Student: The target is a dynein light chain from Euplotes crassus, possibly just one domain of it, and the binder is a 74-residue minibinder.
Target sequence: MTKYSINIIDMDSDLQDKCKAIIIDAFDKHLDEKNIADDIRKKIQKEHEPSWNCIVGKHFGAHVVHQTNCYLFCSYGELSILLWKSG
Starting binder sequence: GKELIVKVYLRKEKGKPLEAKVEYYDENENLLTRLSPDERRRAEEAARRFLDTVRRNMPDADHFSAVGETRLRR

This is the structural model for those sequences.
Amino acid sequence: MTKYSINIIDMDSDLQDKCKAIIIDAFDKHLDEKNIADDIRKKIQKEHEPSWNCIVGKHFGAHVVHQTNCYLFCSYGELSILLWKSG
Amino acid sequence: GKELIVKVYLRKEKGKPLEAKVEYYDENENLLTRLSPDERRRAEEAARRFLDTVRRNMPDADHFSAVGETRLRR
Repeated sequence: MTKYSINIIDMDSDLQDKCKAIIIDAFDKHLDEKNIADDIRKKIQKEHEPSWNCIVGKHFGAHVVHQTNCYLFCSYGELSILLWKSG
Repeated sequence: GKELIVKVYLRKEKGKPLEAKVEYYDENENLLTRLSPDERRRAEEAARRFLDTVRRNMPDADHFSAVGETRLRR
């Protein structure tokens, strides 16, 4: 059973697969949430043009204006991750 | 350099005020410590926009870490 699940997504399948791998790896290798958010953001920007934003936390809503095909709201265990590209 | 990168870090913990840190970089990831008045104004506006986006869309959030960036022309 994986800890990763998608809540809301607007991404093509290739970017979705890359984001999943990056997010899982970031949680497996980091001790705290501030390092996880920045690690995810940096790695996505290597795969896709800037500028990406990332939030990791609990009890937050995901209402951001984003570029088409550049939005992922997902969970890893009890934490939520919001990843999006603003225009 | 051609770009000014405004990187914003936000952190919220339950029962504590929102913490914010702003860093400035060029396109080669060198930390910038001096900005012209115009660059500072534009950078502060960009940082404000990210902060407003997070606050508007996460009004009930009591625990998060957020990182974003804006790229501006120097």
How does the starting design sit on the target?

Tutor: Its third strand, roughly residues 62 to 71, runs beside the target strand from N53 to K58. Backbone hydrogen bonds tie binder H63, S65 and V67 to target K58, V56 and C54. Between them, F64 and A66 rest on target I55, while V67 also covers A37, D38 and R41 on a target helix. Further along, E69 forms a salt bridge with target R41. The binder's first helix adds F50 against target N53 and W84, and N57 and M58 near the loop around target H63. On the first strand, K7 pairs with target D38. No experiment stands behind any of this: the structures and the effects on binding are all computed.

Student: Trial 1 is R71Q, near the end of strand 3. R71 lies against target P50. Is binding to the target predicted to be worse or better with the mutation?

Tutor: Worse, by prediction, so the parent stays as it is. Q71 makes only faint contact with target P50 and S51, although the backbone of neighbouring E69 gains a hydrogen bond to S51. A likely reason is that glutamine is shorter and covers less of the proline.

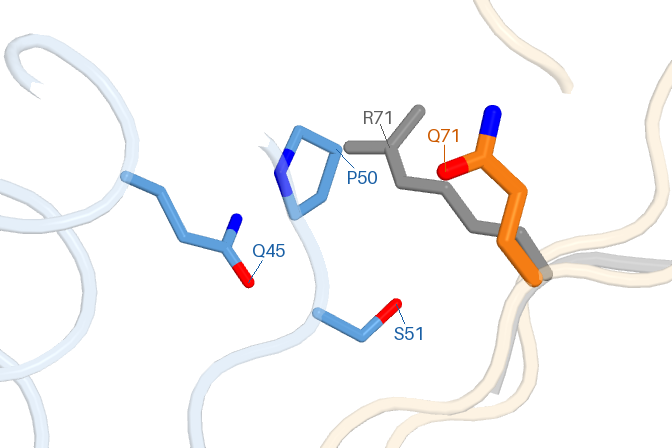
Close-up of R71Q, with the old side chain in gray, the new one in orange and target residues Q45, P50 and S51 in blue. In every panel, a dashed line is a polar contact in that particular model; the discussion ignores those that don't recur across predictions.

Student: Trial 2 is S65V, mid-strand 3. S65 touches target K34 and shares backbone hydrogen bonds with target V56. Which word fits the variant's predicted binding, stronger or weaker?

Tutor: Stronger, the model says, and V65 joins the parent. The backbone pairing with V56 survives, and the side chain now reaches target E33 as well as K34. Binder Y9 also settles on K34, while V67 loses its contact with target D38. Valine's larger nonpolar surface may help cover the carbon-rich part of K34, though that is only an inference.

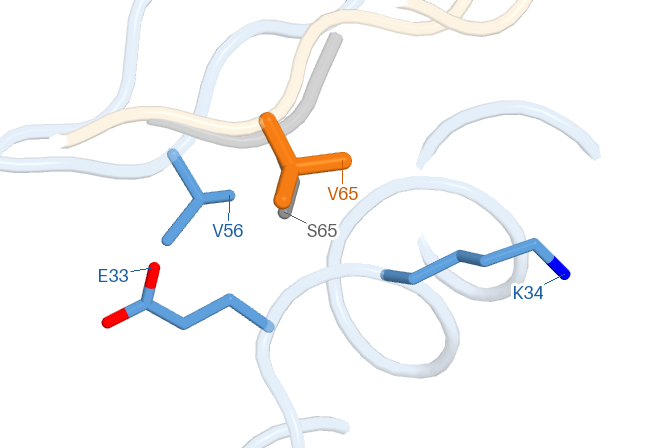
Close-up of S65V beside target residues E33, K34 and V56.

Student: Trial 3 makes two mutations together, D62E and A66K, both on strand 3. D62 hydrogen-bonds to target H59, and A66 sits on target I55. Does the pair raise, lower or preserve predicted binding?

Tutor: It lowers it by a large margin, and the parent is kept. The model cannot place this variant reliably, so there are no new contacts to read. A long, charged lysine looks like a poor match for greasy I55, but the two mutations came together and neither can be blamed on its own.

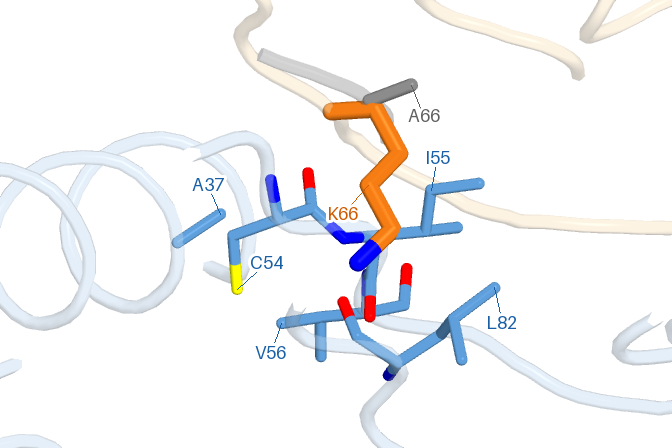
Close-up of A66K, laid onto the earlier design's pose, near target residues A37, C54, I55, V56 and L82.

Student: Trial 4 is F64L. F64 rests on target I55 from strand 3. Does the mutation improve predicted binding?

Tutor: Yes, it is predicted to bind better, and L64 enters the parent. Leucine touches both I55 and F60 of the target. Binder M58, on the helix, gives up its own contacts with those same two residues. The smaller, still nonpolar side chain probably suits this patch better than the phenylalanine ring.

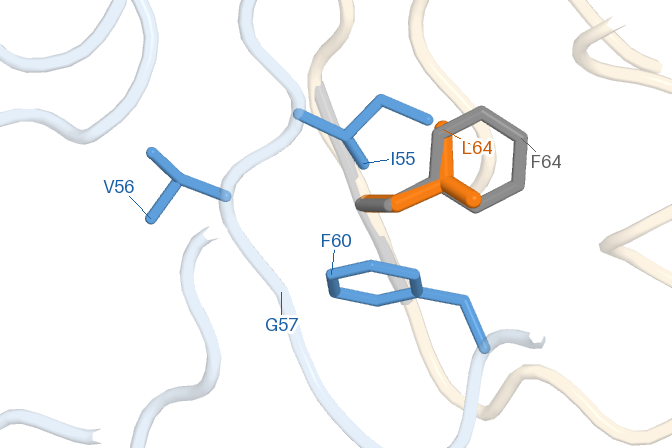
Close-up of F64L with target residues I55, V56, G57 and F60.

Student: Trial 5 is H63K. H63 hydrogen-bonds to target E33, and its backbone pairs with target K58. Is predicted binding worse or better?

Tutor: Neither; it comes out about unchanged, so H63 stays. K63 forms a salt bridge with E33 and keeps the backbone pairing, while its side chain also lies along K58. One polar link to E33 seems to replace another, and lysine's positive charge sits close to that of target K58, which may offset any gain.

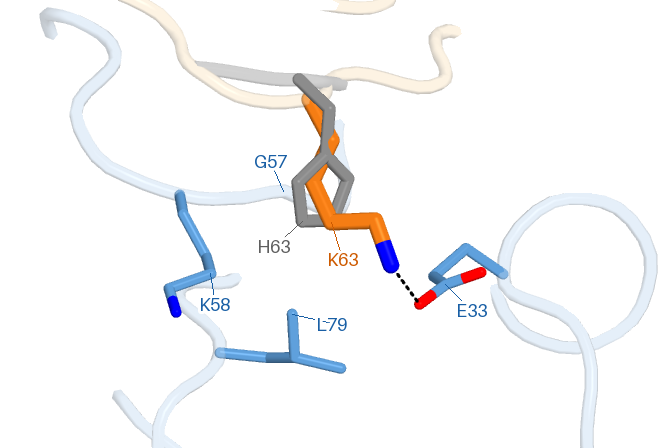
Close-up of H63K with target residues E33, G57, K58 and L79.

Student: Trial 6 is L64Y. L64 now covers target I55 and F60. Is the variant's predicted binding stronger or weaker?

Tutor: Weaker, according to the model, and the parent keeps L64. Y64 still touches I55 but loses F60. On the helix, V54 and M58 gain contact with I55 and N57 reaches target V64, yet N57 loses its hydrogen bonds to target G61 and A62. The bulkier ring, with its polar hydroxyl, seems a poorer fit here than leucine.

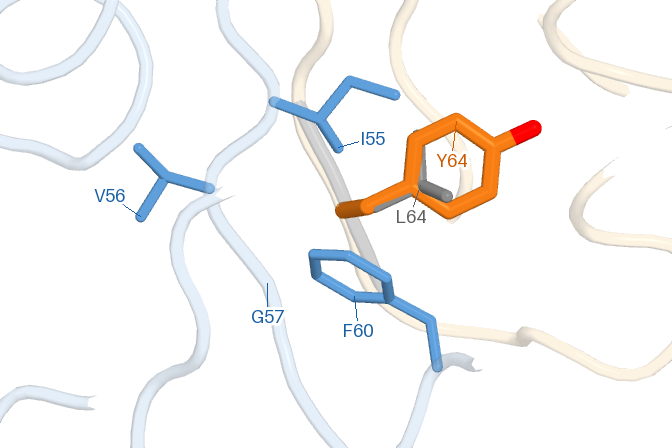
Close-up of L64Y with target residues I55, V56, G57 and F60.

Student: Trial 7 is A66V. In the current parent, A66 only grazes target C54 and I55. Does valine raise, lower or preserve predicted binding?

Tutor: It lowers it sharply, by the model's estimate, so A66 remains. That is surprising from the contacts, because V66 rests more firmly on I55. The visible cost is N57's hydrogen bond to the backbone of target A62. Perhaps there is little room for extra bulk at 66, but the contacts do not settle it.

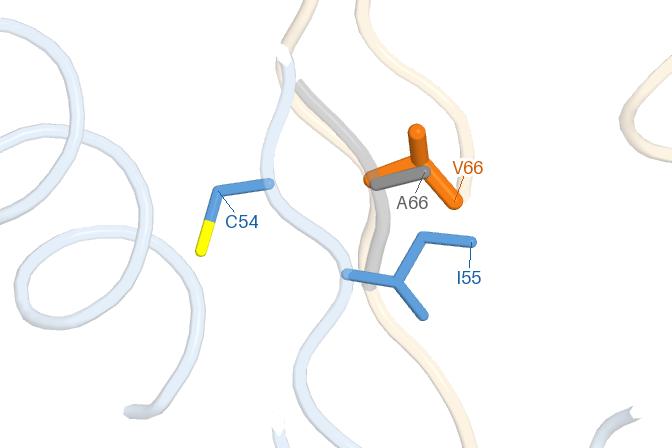
Close-up of A66V with target residues C54 and I55.

Student: Trial 8 combines N57L on the helix with V65I on strand 3. N57 hydrogen-bonds to the backbones of target G61, A62 and H63, and V65 lies against target E33 and K34. Does the pair improve predicted binding?

Tutor: No, it is roughly neutral in the prediction, and the parent is unchanged. L57 keeps the backbone link to G61 but loses the side chain's hydrogen bonds, trading them for nonpolar contact with A62 and V64. I65 touches what V65 touched. Lost polar contacts and gained greasy ones may balance, but the pair cannot show what either mutation does alone.

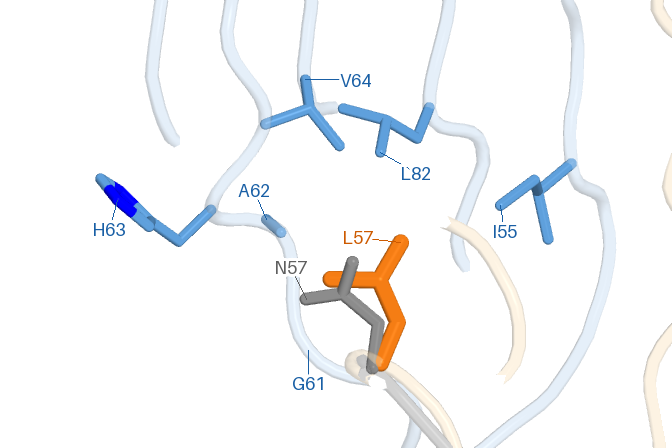
Close-up of N57L with target residues I55, G61, A62, H63, V64 and L82.

Student: Trial 9 also has two mutations, D52E and V65S. D52, on the helix, has no steady target contact. V65 touches target E33 and K34 and pairs through its backbone with target V56. Is predicted binding worse or better?

Tutor: Better, as predicted, and both mutations enter the parent. E52 still has no steady contact, and S65 keeps every contact listed for V65. Elsewhere, binder R11 forms a salt bridge with target E33, V54 meets I55, and D62 meets K58. The new salt bridge may contribute, but credit cannot be divided between the mutations. Note that this restores the serine replaced in trial 2, now in a different background.

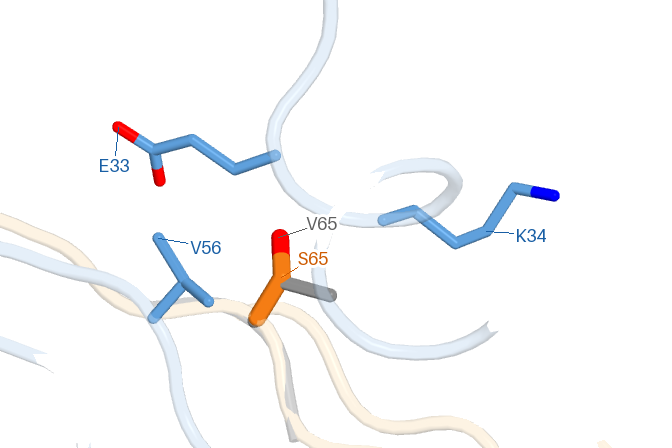
Close-up of V65S with target residues E33, K34 and V56.

Student: Trial 10 returns to L64Y, now in the new parent. L64 still covers target I55 and F60. Is predicted binding stronger or weaker?

Tutor: Weaker, and by a wide margin in the model; L64 stays. Tyrosine again keeps I55 and loses F60. M58 moves onto both of those target residues, but N57 loses its backbone link to target G61. The earlier inference holds: a large ring with a polar group seems poorly suited to this spot.

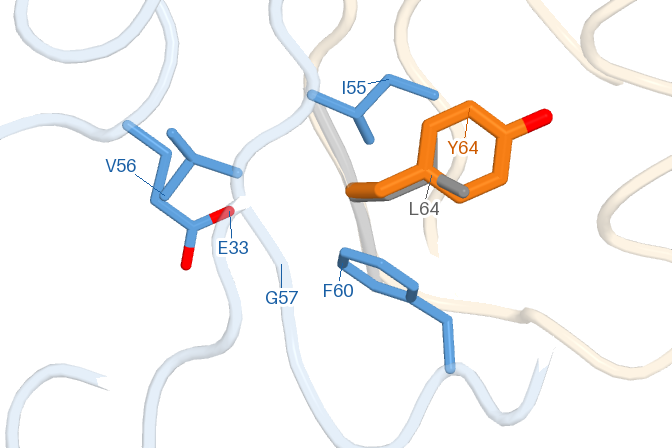
Close-up of L64Y in the newer parent, with target residues E33, I55, V56, G57 and F60.

Student: Trial 11 is A66V, also repeated in this parent, where A66 again only skims target C54 and I55. Does it raise, lower or preserve predicted binding?

Tutor: It lowers it, with another large predicted drop, and alanine is retained. V66 does gain contact with I55, and M58 gains I55 and F60. Against that, T53 loses target V64, V54 loses I55, and N57 loses its contact with G61. Added bulk may disturb the helix's placement, though that remains a guess.

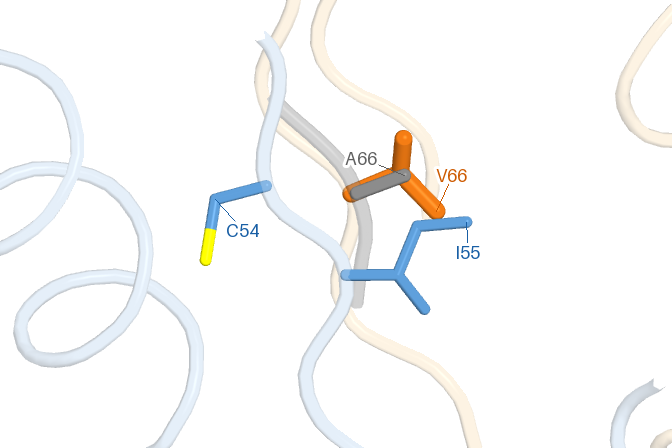
Close-up of A66V in the newer parent, with target residues C54 and I55.

Student: Trial 12 is L64F, which puts back the starting design's residue. L64 touches target I55 and F60. Does the mutation improve predicted binding?

Tutor: No, the model makes binding far worse, and the parent keeps leucine. F64 holds I55 but not F60, and binder D62 loses both its backbone pairing and its side-chain contact with target K58. The flat ring again appears to fit less well than leucine.

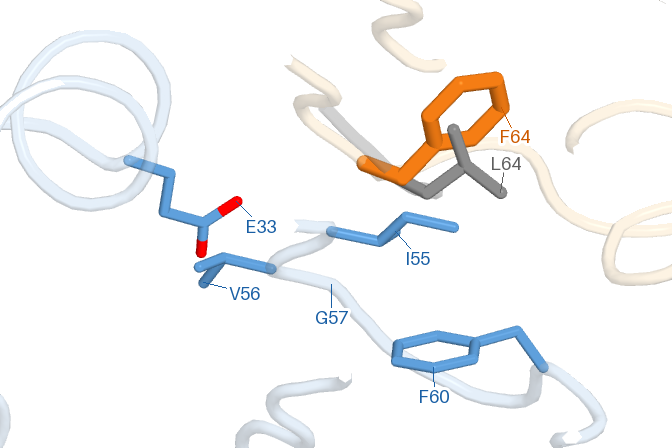
Close-up of L64F with target residues E33, I55, V56, G57 and F60.

Student: Trial 13 is Y9L, on strand 1. Y9 lies against target K34. Is predicted binding worse or better?

Tutor: Neither; the prediction is about the same, so Y9 stays. L9 has only a slight contact with K34. Y9's hold on that lysine probably contributes little to binding overall.

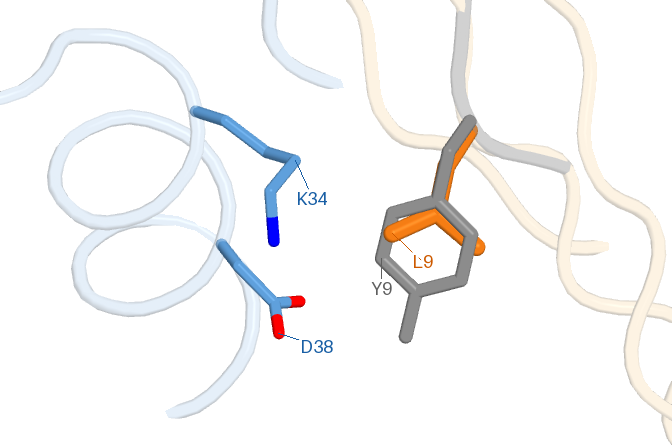
Close-up of Y9L with target residues K34 and D38.

Student: Trial 14 is A61V, in the loop before strand 3. A61 touches target F60. Is the variant's predicted binding stronger or weaker?

Tutor: Neither; the model rates it about equal, and A61 is kept. V61 touches target H59 as well as F60. The loop seems to tolerate a slightly larger nonpolar side chain without gaining from it.

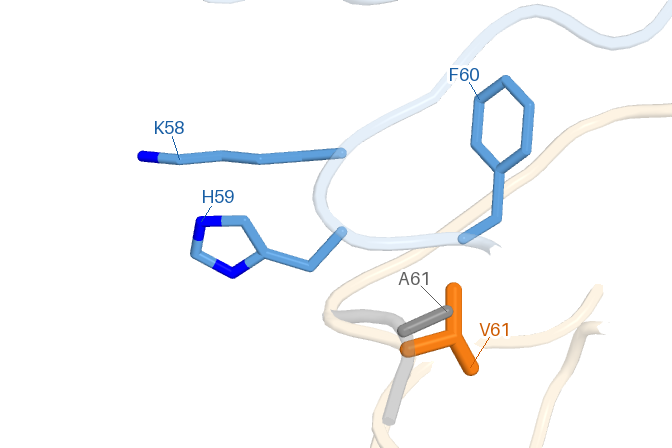
Close-up of A61V with target residues K58, H59 and F60.

Student: Trial 15 is G68N, on strand 3. G68 lies only lightly near target R41, W52 and N53. Does asparagine raise, lower or preserve predicted binding?

Tutor: It lowers it, by prediction, and glycine stays. N68 does gain a hydrogen bond to target N53, but neighbouring E69 loses its hydrogen bond to target S51. The added side chain may be too bulky for this place, so the new bond does not pay for itself.

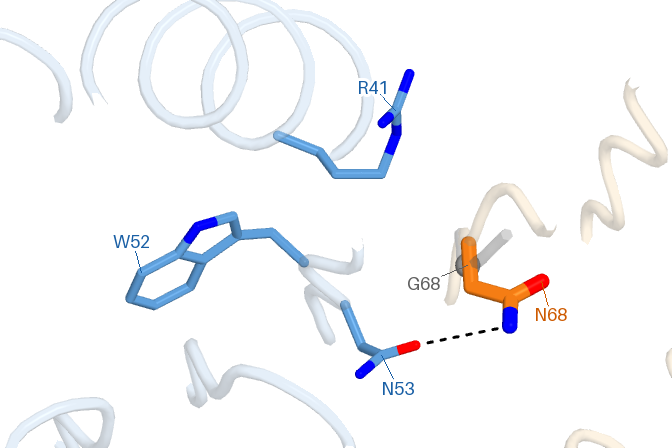
Close-up of G68N with target residues R41, W52 and N53.

Student: Trial 16 is L64R. L64 covers target I55 and F60. Does arginine improve predicted binding?

Tutor: No, it makes predicted binding far worse, and L64 remains. R64 only brushes target E33, V56 and G57. Binder R11 also loses its salt bridge with E33, and A61 loses F60. Putting a charge where a nonpolar side chain covered I55 and F60 is the likely problem.

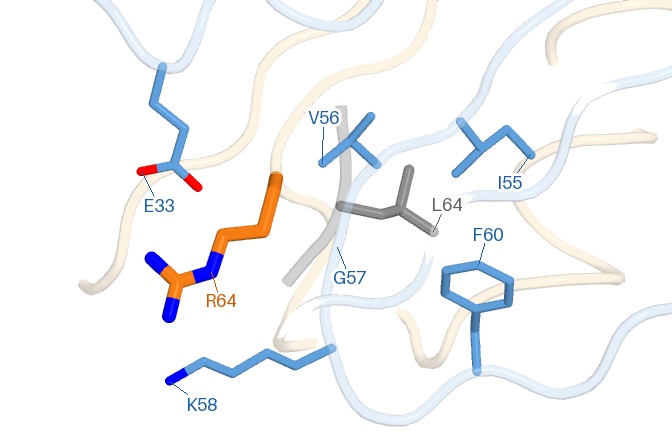
Close-up of L64R with target residues E33, I55, V56, G57, K58 and F60.

Student: Trial 17 is V67L, on strand 3. V67 covers target A37, D38 and R41, and its backbone pairs with target C54. Is predicted binding worse or better?

Tutor: Worse, in the model's ranking, so V67 stays. L67 keeps the pairing with C54 and its contact with D38 but loses A37 and R41. Binder S65 also loses K34. Leucine is larger yet covers less here, so valine's compact shape is probably the better fit.

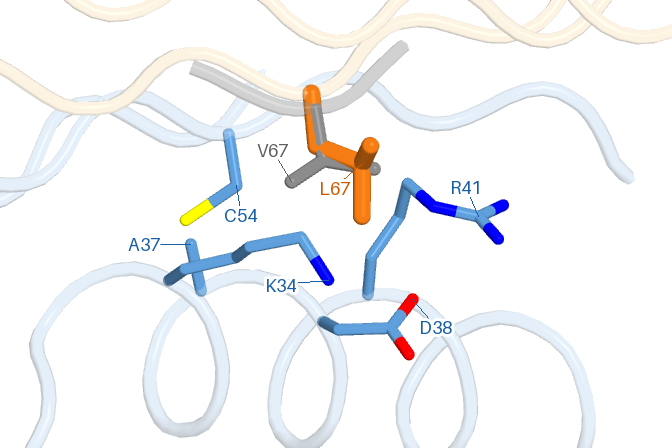
Close-up of V67L with target residues K34, A37, D38, R41 and C54.

Student: That is the last trial. Which design is the overall best?

Tutor: The parent from trial 9. It differs from the start by D52E and F64L, with serine back at 65, and is predicted to bind far better than the start.
Final binder sequence: GKELIVKVYLRKEKGKPLEAKVEYYDENENLLTRLSPDERRRAEEAARRFLETVRRNMPDADHLSAVGETRLRR

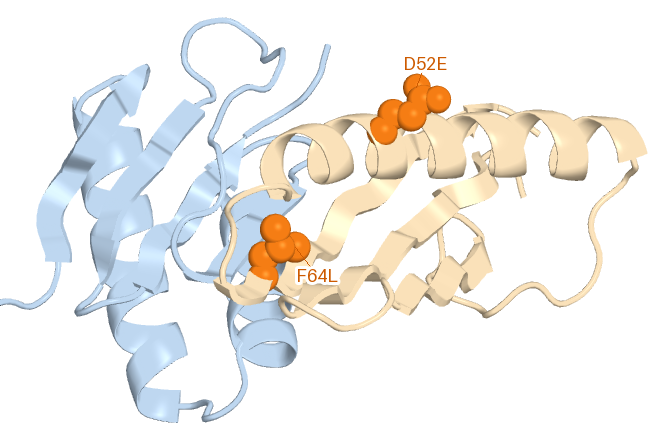
The whole final complex, with the target in pale blue, the binder in pale orange and the side chains that differ from the start as orange spheres.

Student: What does this target want from a binder, then?

Tutor: The predictions favor a strand laid along target N53 to K58, with residues 63, 65 and 67 pairing through their backbones. Position 64 wants leucine over I55 and F60: phenylalanine, tyrosine and arginine all rank lower. Position 66 favors small alanine; valine fails twice, and lysine fails in a pair. Position 67 favors valine over leucine, and 68 favors glycine over asparagine.

At 63, histidine and lysine rank about equally, both reaching target E33. Position 65 is less settled: valine beats serine alone, yet serine returns in a better design alongside D52E, so the background may matter. At 71, arginine outranks glutamine over P50. Positions 9 and 61 tolerate the changes tried, and N57 is tested only in a neutral pair.

The charged partners, K7 with target D38, R11 with E33 and E69 with R41, look worth keeping, though none is mutated here. What to avoid is bulk at 66 or 68, and rings or charge at 64. A new contact is no guarantee either: A66V and G68N each gain one and still rank lower.